# Designing a Binder for an Actinomycete Acetyltransferase Surface

## The surface and the starting binder

The target is a maltose O-acetyltransferase, or putative colanic acid biosynthesis acetyltransferase WcaF, from Actinomycetes. The binder covers a patch near the start of its chain, where helices and a short loop bring together two kinds of chemistry. Arginines (Arg3, Arg4, Arg11, Arg24) supply positive charge, while Leu7, Leu8, Val12, Val16 and Leu21 offer greasy surface. Met1, His15, Pro17 and Ser18 fill in the edges.

Target sequence: MGRRGELLFNRVVTHVPSNALRIRTLRALGADLGEHVYLFGSSEVLEPGNLRIAGRCHVGRFCQVDARGGIDIGWDVVIASHVLLVTADHDLRDPGFPGRLGPISIGDRAWLASRSTVVRGVTIGEGAVVAAGAVVTEDVPPWTIVGGVPAKPIGERPREQHYRIDYGPERY

The binder is an 84-residue minibinder that meets this patch with its helices 2 and 3.

Starting binder sequence: GKRELFNEVFEELKEEFLEYAEQLNDYHRKASEEIFEEFQEEFEEIMEDNEDELDDDVMDELIELLAEMRIFVKTVKEVVEILR

In silico complex, binder last:
């Protein structure tokens, strides 16, 4: 399906209130999506074949999941609404303005709050929290809370987290 | 021959697509039609570029394109059923 499949997902399927159809379509486009993945409506996915989500994750509405540089998401991750995962930029110092790709990795039980941005090449550690509106330009250590633009550590998260993200809305 | 068979399969998929696309709201129909047009343009280009004969490589390309089109049409049908 390639480019036409990506267009089909991003222009049509993502807006349909059926998580089953959205997930099945992304898997057909090459995404490696585990059990209990809920990718809420109206999010877009670039290069689904480079997207891996281990399982038990929510990806909120109106997100951009730009996997052109590769995105690896672990277990029990919550990504809120309007989050940007951007694996591409340009080299502003090169007169040719060439594109650059770099992967994003998000560890188990990380929480990316609404309107946050993660840029290419960043690793979000296990249990890390990205505060609402933050722009993450550097790796986030495990169990660390970061906030602001550019995001900086603002606290630590308790490591005793017992939850599993194993249920979500099917028709949202 | 084979050329006529590929044209027949394409036309059958087009007819099925149009039947289901007509049942979509304006937004989904327009988006689906734009994607379908890309299939049609590629199919027509391949057939035009190979008017004399369809060698094995070209036939493989057409088979893959039409298989992809079939998946697309099935998806549009399912969207219609979900939104009904």
């Amino acid at each position: 399906m390639g480019r036409r499949g990506e267009l089909l997902f991003n222009r049509v399927v993502t807006h349909v209130p059926s998580n089953a159809l959205r997930i099945r379509t992304l898997r057909a486009l090459g995404a490696d999506l585990g059990e209990h993945v809920y990718l809420f409506g109206s999010s877009e996915v670039l290069e689904p074949g480079n997207l891996r989500i281990a399982g038990r994750c929510h990806v909120g509405r109106f997100c951009q999941v730009d996997a052109r540089g590769g995105i690896d998401i672990g277990w029990d991750v919550v990504i809120a609404s309007h989050v940007l995962l951007v694996t591409a930029d340009h080299d502003l110092r090169d007169p040719g303005f060439p594109g650059r790709l770099g992967p994003i990795s998000i560890g188990d039980r990380a929480w990316l709050a609404s309107r946050s941005t993660v840029v290419r090449g960043v690793t979000i550690g296990e249990g890390a929290v990205v505060a609402a509106g933050a722009v993450v330009t550097e790796d986030v250590p495990p169990w660390t809370i970061v906030g602001g633009v550019p995001a900086k550590p603002i606290g630590e998260r308790p490591r005793e987290q017992h939850y599993r993200i194993d249920y979500g809305p099917e028709r949202y | 021959g084979k050329r006529e068979l590929f044209n027949e399969v394409f036309e059958e998929l087009k007819e099925e697509f149009l039947e289901y696309a007509e049942q979509l709201n304006d937004y989904h129909r327009k988006a689906s039609e734009e994607i379908f047009e890309e299939f049609q343009e590629e199919f027509e280009e391949i057939m035009e570029d190979n008017e004399d004969e369809l060698d094995d490589d070209v036939m493989d390309e057409l088979i893959e394109l039409l298989a992809e089109m079939r998946i697309f049409v099935k998806t549009v049908k399912e969207v219609v059923e979900i939104l009904r």

In the starting model, the binder's Glu34, Glu38, Glu42, Glu68 and Glu78 form salt bridges with target arginines. Its Ile35, Phe72, Thr75, Val79 and Ile82 lie against the greasy residues. Structures and outcomes here are all computed, not measured, so every effect on binding is a prediction. Each trial changes the baseline, the best design so far.

## The charged rim and its neighbours

Q: Trial 1 makes two mutations, Glu34 to Leu on helix 2 and Leu83 to Met on helix 3. What happens to the modelled interaction?

A: It gets weaker, and the baseline stays. Glu34 forms a salt bridge with the target's Arg11, and Leu34 makes no lasting contact. Met83 keeps Leu83's contact with Pro17 and adds Val16, while the binder's His28 gains Val12. The lost charge pairing probably matters, though the two mutations are not separated.

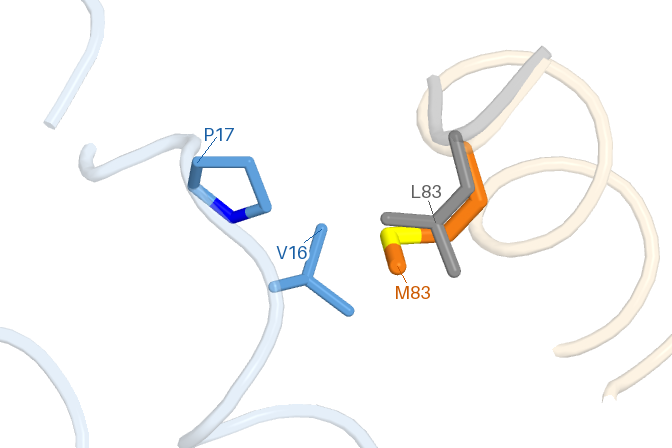
Close-up of Leu83 to Met, old side chain gray, new one orange, with the target's Val16 and Pro17 in blue. In every panel, a dashed line is a polar contact in that particular model; the text follows the consensus of the predictions, so the two can differ.

Q: Trial 2 turns to helix 3, with Glu68 to Val. Can a greasy residue stand in here?

A: The mutation is predicted to be badly damaging, so the baseline is kept. Glu68 hydrogen-bonds to the backbone of the target's Met1, rests against that residue and forms a salt bridge with Arg4. Valine can make neither polar contact, which likely contributes. The model settles on no reliable pose, so the new contacts cannot be read.

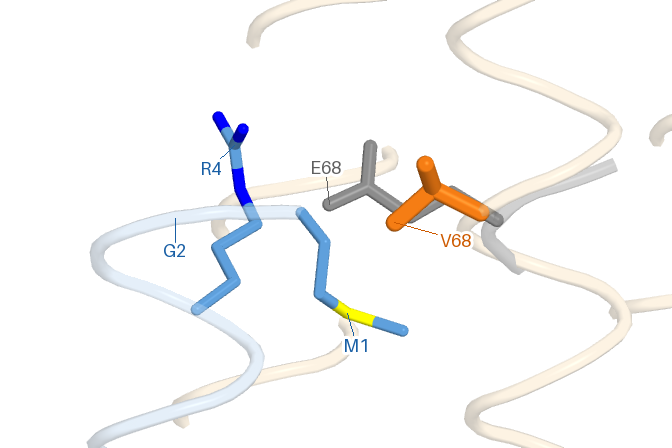
Close-up of Glu68 to Val, with the target's Met1, Gly2 and Arg4.

Q: Trial 3 changes two helix 2 residues near the target's Arg4: Phe39 to Asp and Glu42 to Gln. How does the pair fare?

A: Predicted affinity is far lower, and the baseline does not move. Before, Phe39 lies against Arg4 and Glu42 forms a salt bridge with it. Gln42 has no charge to offer, but Asp39 does, so charge alone is not an obvious explanation. With no dependable pose, neither mutation can be singled out.

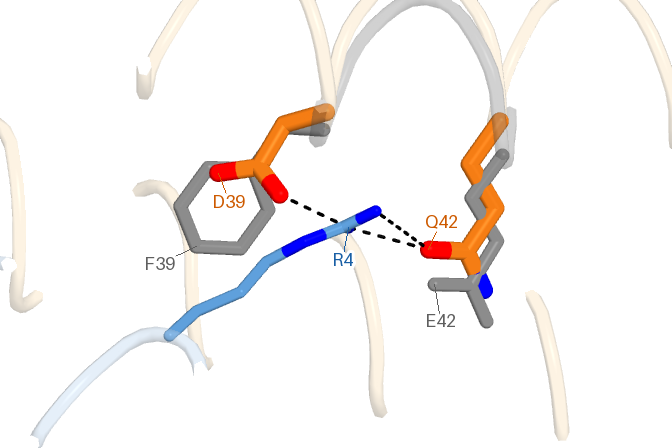
Close-up of Phe39 to Asp and Glu42 to Gln, with the target's Arg4.

Q: Trial 4 takes position 42 by itself, Glu42 to His. What does this do?

A: Almost nothing: the mutation is predicted to be tolerated, and the baseline is unchanged. The salt bridge with the target's Arg4 disappears, His42 finds no lasting partner, and the whole pose shifts. The contacts do not show what makes up for the loss.

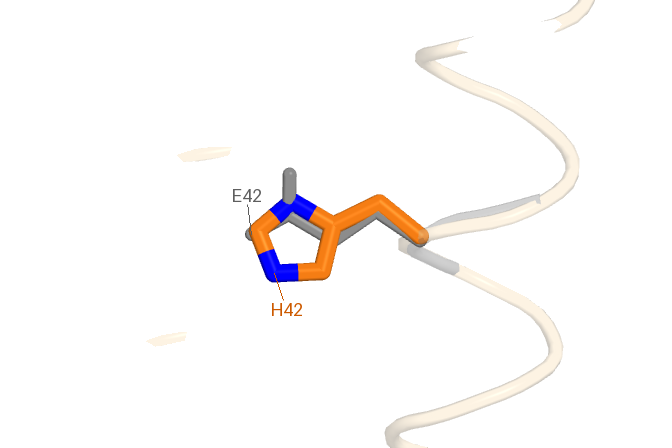
Close-up of Glu42 to His, the old binder laid onto the new pose, with no target residue close enough to be drawn.

Q: Trial 5 combines His28 to Glu with Glu38 to Trp, both on helix 2. Does the modelled interaction hold?

A: It gets much weaker, leaving the baseline in place. His28 has only slight contact with the target's Arg11, Val12 and His15, whereas Glu38 forms a salt bridge with Arg3 and lies against Arg4. Tryptophan gives up that charge and is far bulkier, a possible cause. Again no pose can be trusted, and the two mutations remain entangled.

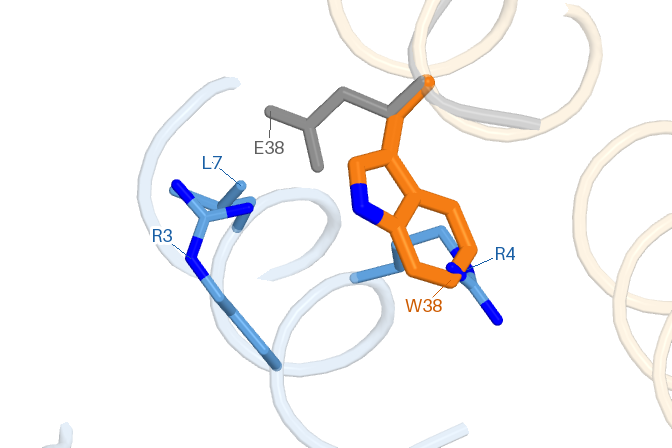
Close-up of Glu38 to Trp, the variant laid onto the earlier design's pose, with the target's Arg3, Arg4 and Leu7.

## The helix 3 face

Q: Trial 6 changes Ile71 to Phe on helix 3. What does the larger, aromatic side chain do?

A: It is predicted to be advantageous, and the mutated design becomes the baseline. Ile71 touches only the target's Met1. Phe71 keeps that contact and also reaches Leu8 and Ala28, so the gain plausibly comes from covering more greasy surface.

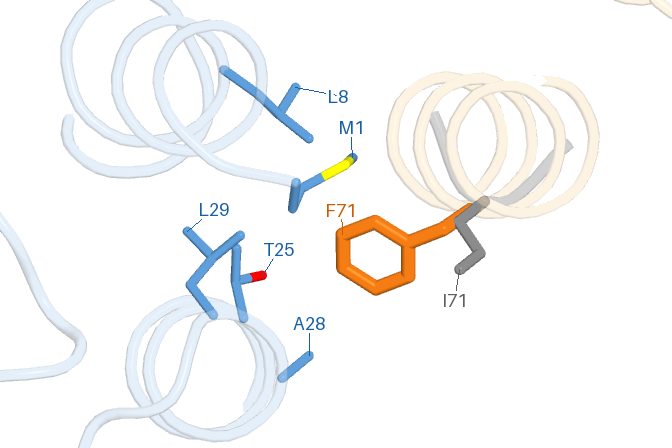
Close-up of Ile71 to Phe, with the target's Met1, Leu8, Thr25, Ala28 and Leu29.

Q: Trial 7 tries a similar enlargement on the same helix, Val79 to Phe. Does it act the same way?

A: No, predicted affinity drops sharply, and the baseline carries on with Val79. That valine sits against the target's Val12 and Val16. Phenylalanine may simply be too large for this spot, but without a trustworthy pose the contacts cannot confirm it.

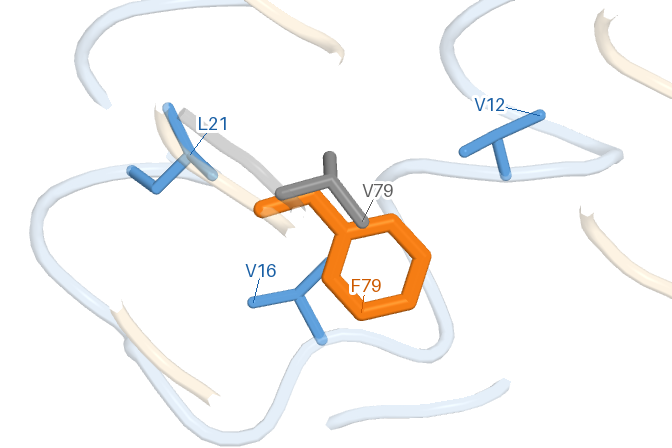
Close-up of Val79 to Phe, with the target's Val12, Val16 and Leu21.

Q: Trial 8 returns to Glu68 to Val, now with Phe71 in the baseline. Does the new neighbour change the answer?

A: The mutation is still predicted to be severely damaging, and Glu68 stays in the baseline. This time the pose is readable. Val68 still rests against the target's Met1, but the hydrogen bond to Met1's backbone and the salt bridge with Arg4 are gone. Losing those polar contacts is the likely reason.

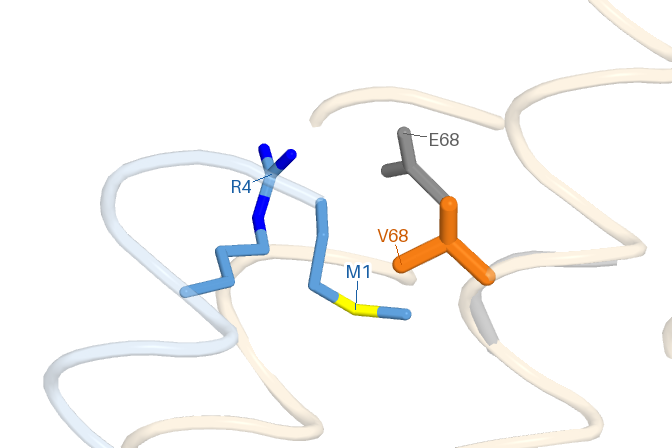
Close-up of Glu68 to Val in the Phe71 background, with the target's Met1 and Arg4.

Q: Trial 9 swaps an aromatic residue for a branched one, Phe72 to Ile on helix 3. Is greasiness enough?

A: Not quite: the modelled interaction gets weaker, and the baseline remains. Ile72 still touches the target's Leu8, as Phe72 does. Elsewhere the binder's Glu38 gains a salt bridge with Arg4, while Tyr27 loses His15 and Phe71 loses Leu8. The smaller side chain perhaps fills the site less well.

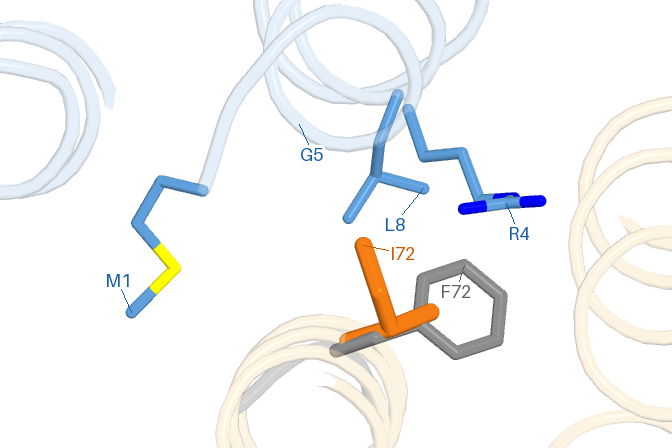
Close-up of Phe72 to Ile, with the target's Met1, Arg4, Gly5 and Leu8.

Q: Trial 10 pairs Phe71 to Met with Thr75 to Leu, both on helix 3. What becomes of this face?

A: Predicted affinity is much lower, so the baseline holds. Met71 keeps the target's Met1 but loses Leu8 and Ala28, and Leu75 touches Leu8 just as Thr75 does. Glu38 gains a salt bridge with Arg4, and Tyr27 loses His15. The reduced reach at 71 fits the drop, although Leu75 may share the blame.

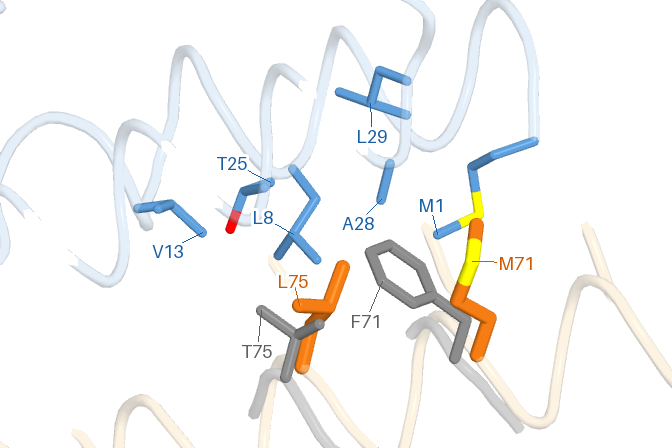
Close-up of Phe71 to Met and Thr75 to Leu, with the target's Met1, Leu8, Val13, Thr25, Ala28 and Leu29.

## Helix 2 and the outlying positions

Q: Trial 11 moves to helix 1, with Asn7 to Arg. Does added positive charge matter there?

A: The change is predicted to be neutral, and the baseline keeps Asn7. Neither side chain has a lasting contact with the target, which fits the lack of effect.

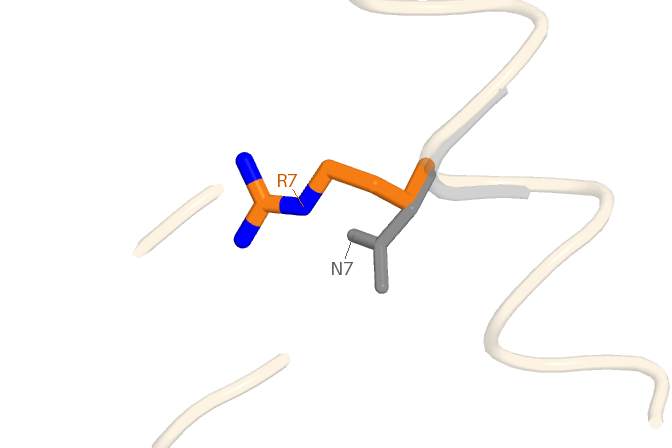
Close-up of Asn7 to Arg, with no target residue close enough to be drawn.

Q: Trial 12 revisits two helix 2 positions with His28 to Tyr and Glu38 to Met. How does this pair do?

A: The modelled interaction gets stronger, and both mutations enter the baseline. Tyr28 keeps the target's His15 and adds Val12. Met38 gives up the salt bridge with Arg3 but lies against Arg3, Arg4 and Leu7. Tyr27 gains a hydrogen bond to Arg11's backbone, while Phe71 loses Leu8. Broader greasy contact may outweigh the lost charge pair, but the mutations are not tested apart.

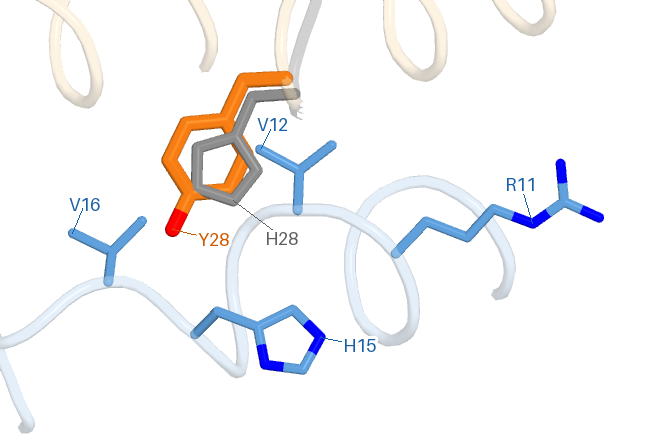
Close-up of His28 to Tyr, with the target's Arg11, Val12, His15 and Val16.

Q: Trial 13 trims two helix 2 side chains, Tyr27 to Phe and Ile35 to Val. Are the trimmed versions as good?

A: They are predicted to be damaging together, and the baseline is retained. Phe27 still rests against the target's His15 but, lacking a hydroxyl, cannot keep the hydrogen bond to Arg11's backbone. Val35 still touches Leu7 and Leu8. Tyr28 and Val79 both lose Val12. Which mutation is responsible is unclear.

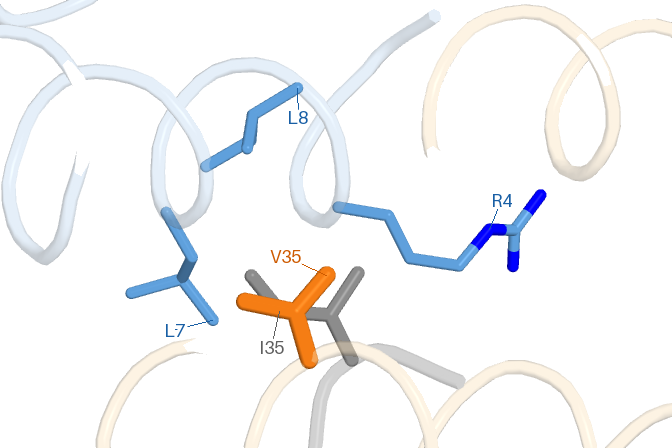
Close-up of Ile35 to Val, with the target's Arg4, Leu7 and Leu8.

Q: Trial 14 joins Tyr28 to Leu on helix 2 with Asp60 to Lys on helix 3. What follows?

A: Predicted affinity is higher, and both mutations join the baseline. Leu28 touches the target's Val12 and His15, just as Tyr28 does, and position 60 makes no lasting contact before or after. Phe71 regains Leu8, but Tyr27 loses its hydrogen bond to Arg11's backbone and Val79 loses Val12. These mixed changes do not clearly explain the gain.

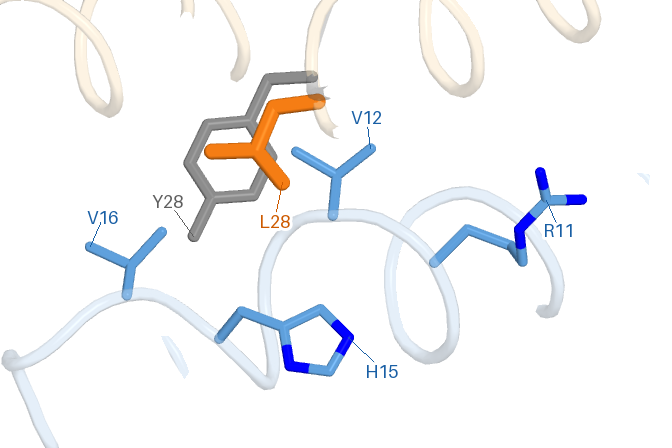
Close-up of Tyr28 to Leu, with the target's Arg11, Val12, His15 and Val16.

Q: Trial 15 changes Gly1 to Pro in the loop at the binder's start and Gln40 to Tyr on helix 2. Do these register?

A: Hardly: the pair is predicted to be tolerated, with no real change, and the baseline stays as it is. Neither position has a lasting contact with the target in either version, consistent with the flat result.

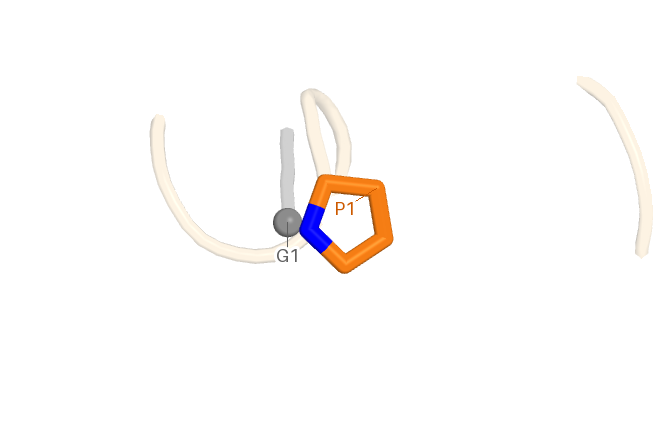
Close-up of Gly1 to Pro, with no target residue close enough to be drawn.

Q: Trial 16 combines Ala31 to Asp on helix 2 with Phe72 to Ala on helix 3. Can the interface absorb both?

A: The modelled interaction gets far weaker, and the baseline is not replaced. Asp31 still lies against the target's Arg11, but Ala72 has only marginal contact with Leu8. Met38 also loses Arg3, and Glu68 loses its hydrogen bond to Met1's backbone. Alanine's small size probably hurts at 72, though Asp31 may contribute.

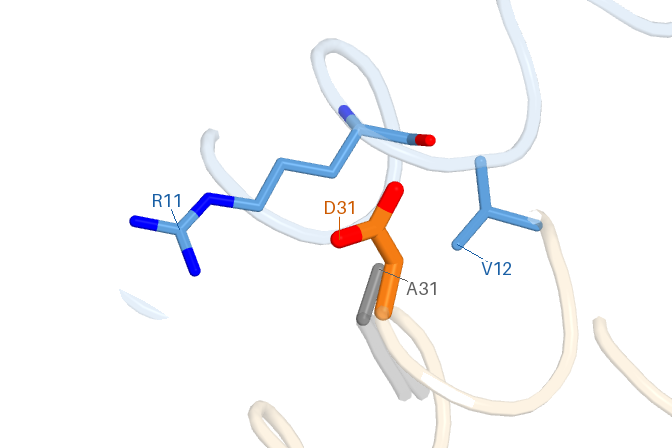
Close-up of Ala31 to Asp, with the target's Arg11 and Val12.

## The final design

The best design is the baseline left by trial 14. It differs from the start by Leu28, Met38, Lys60 and Phe71, and its predicted affinity is far higher.

Final binder sequence: GKRELFNEVFEELKEEFLEYAEQLNDYLRKASEEIFEMFQEEFEEIMEDNEDELDDDVMKELIELLAEMRFFVKTVKEVVEILR

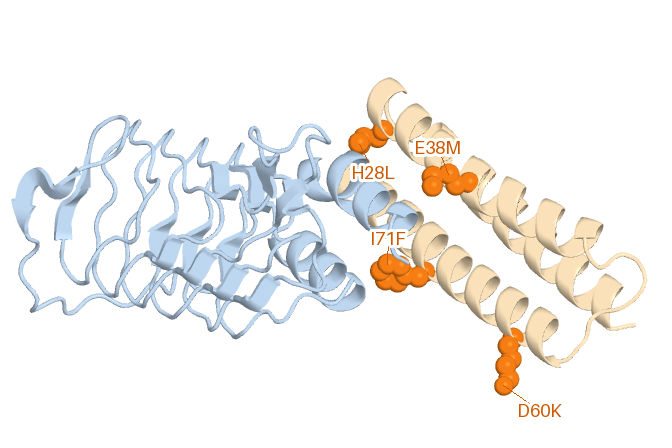
The whole final complex, target pale blue and binder pale orange, with the side chains that differ from the start as orange spheres.

## What this target wants from a binder

The predictions favor a greasy core framed by negative charge. On helix 3, position 71 favors a large aromatic side chain that reaches the target's Met1, Leu8 and Ala28. Position 72 also favors phenylalanine: isoleucine alone is worse, and alanine does badly in a pair. Size is not welcome everywhere, since phenylalanine at 79 is strongly disfavored where valine sits.

Position 68 gives the clearest charge lesson. Glutamate meets both Met1's backbone and Arg4, and valine fails in two backgrounds. Glu34 probably helps through Arg11, but it is tested only alongside another mutation. Glu42 looks replaceable, since histidine is tolerated despite losing the salt bridge with Arg4. Glu78 pairs with Arg24 in the final model but is never varied.

On helix 2, the predictions favor leucine at 28 and methionine at 38, with the caution that both arrive in pairs. Glutamate at 28 and tryptophan at 38 fare badly together, so either could be the one to avoid. Tyr27 and Ile35 are best left alone until each is tested separately. Positions 1, 7 and 40, which lie off the interface, offer little to gain from the mutations tried.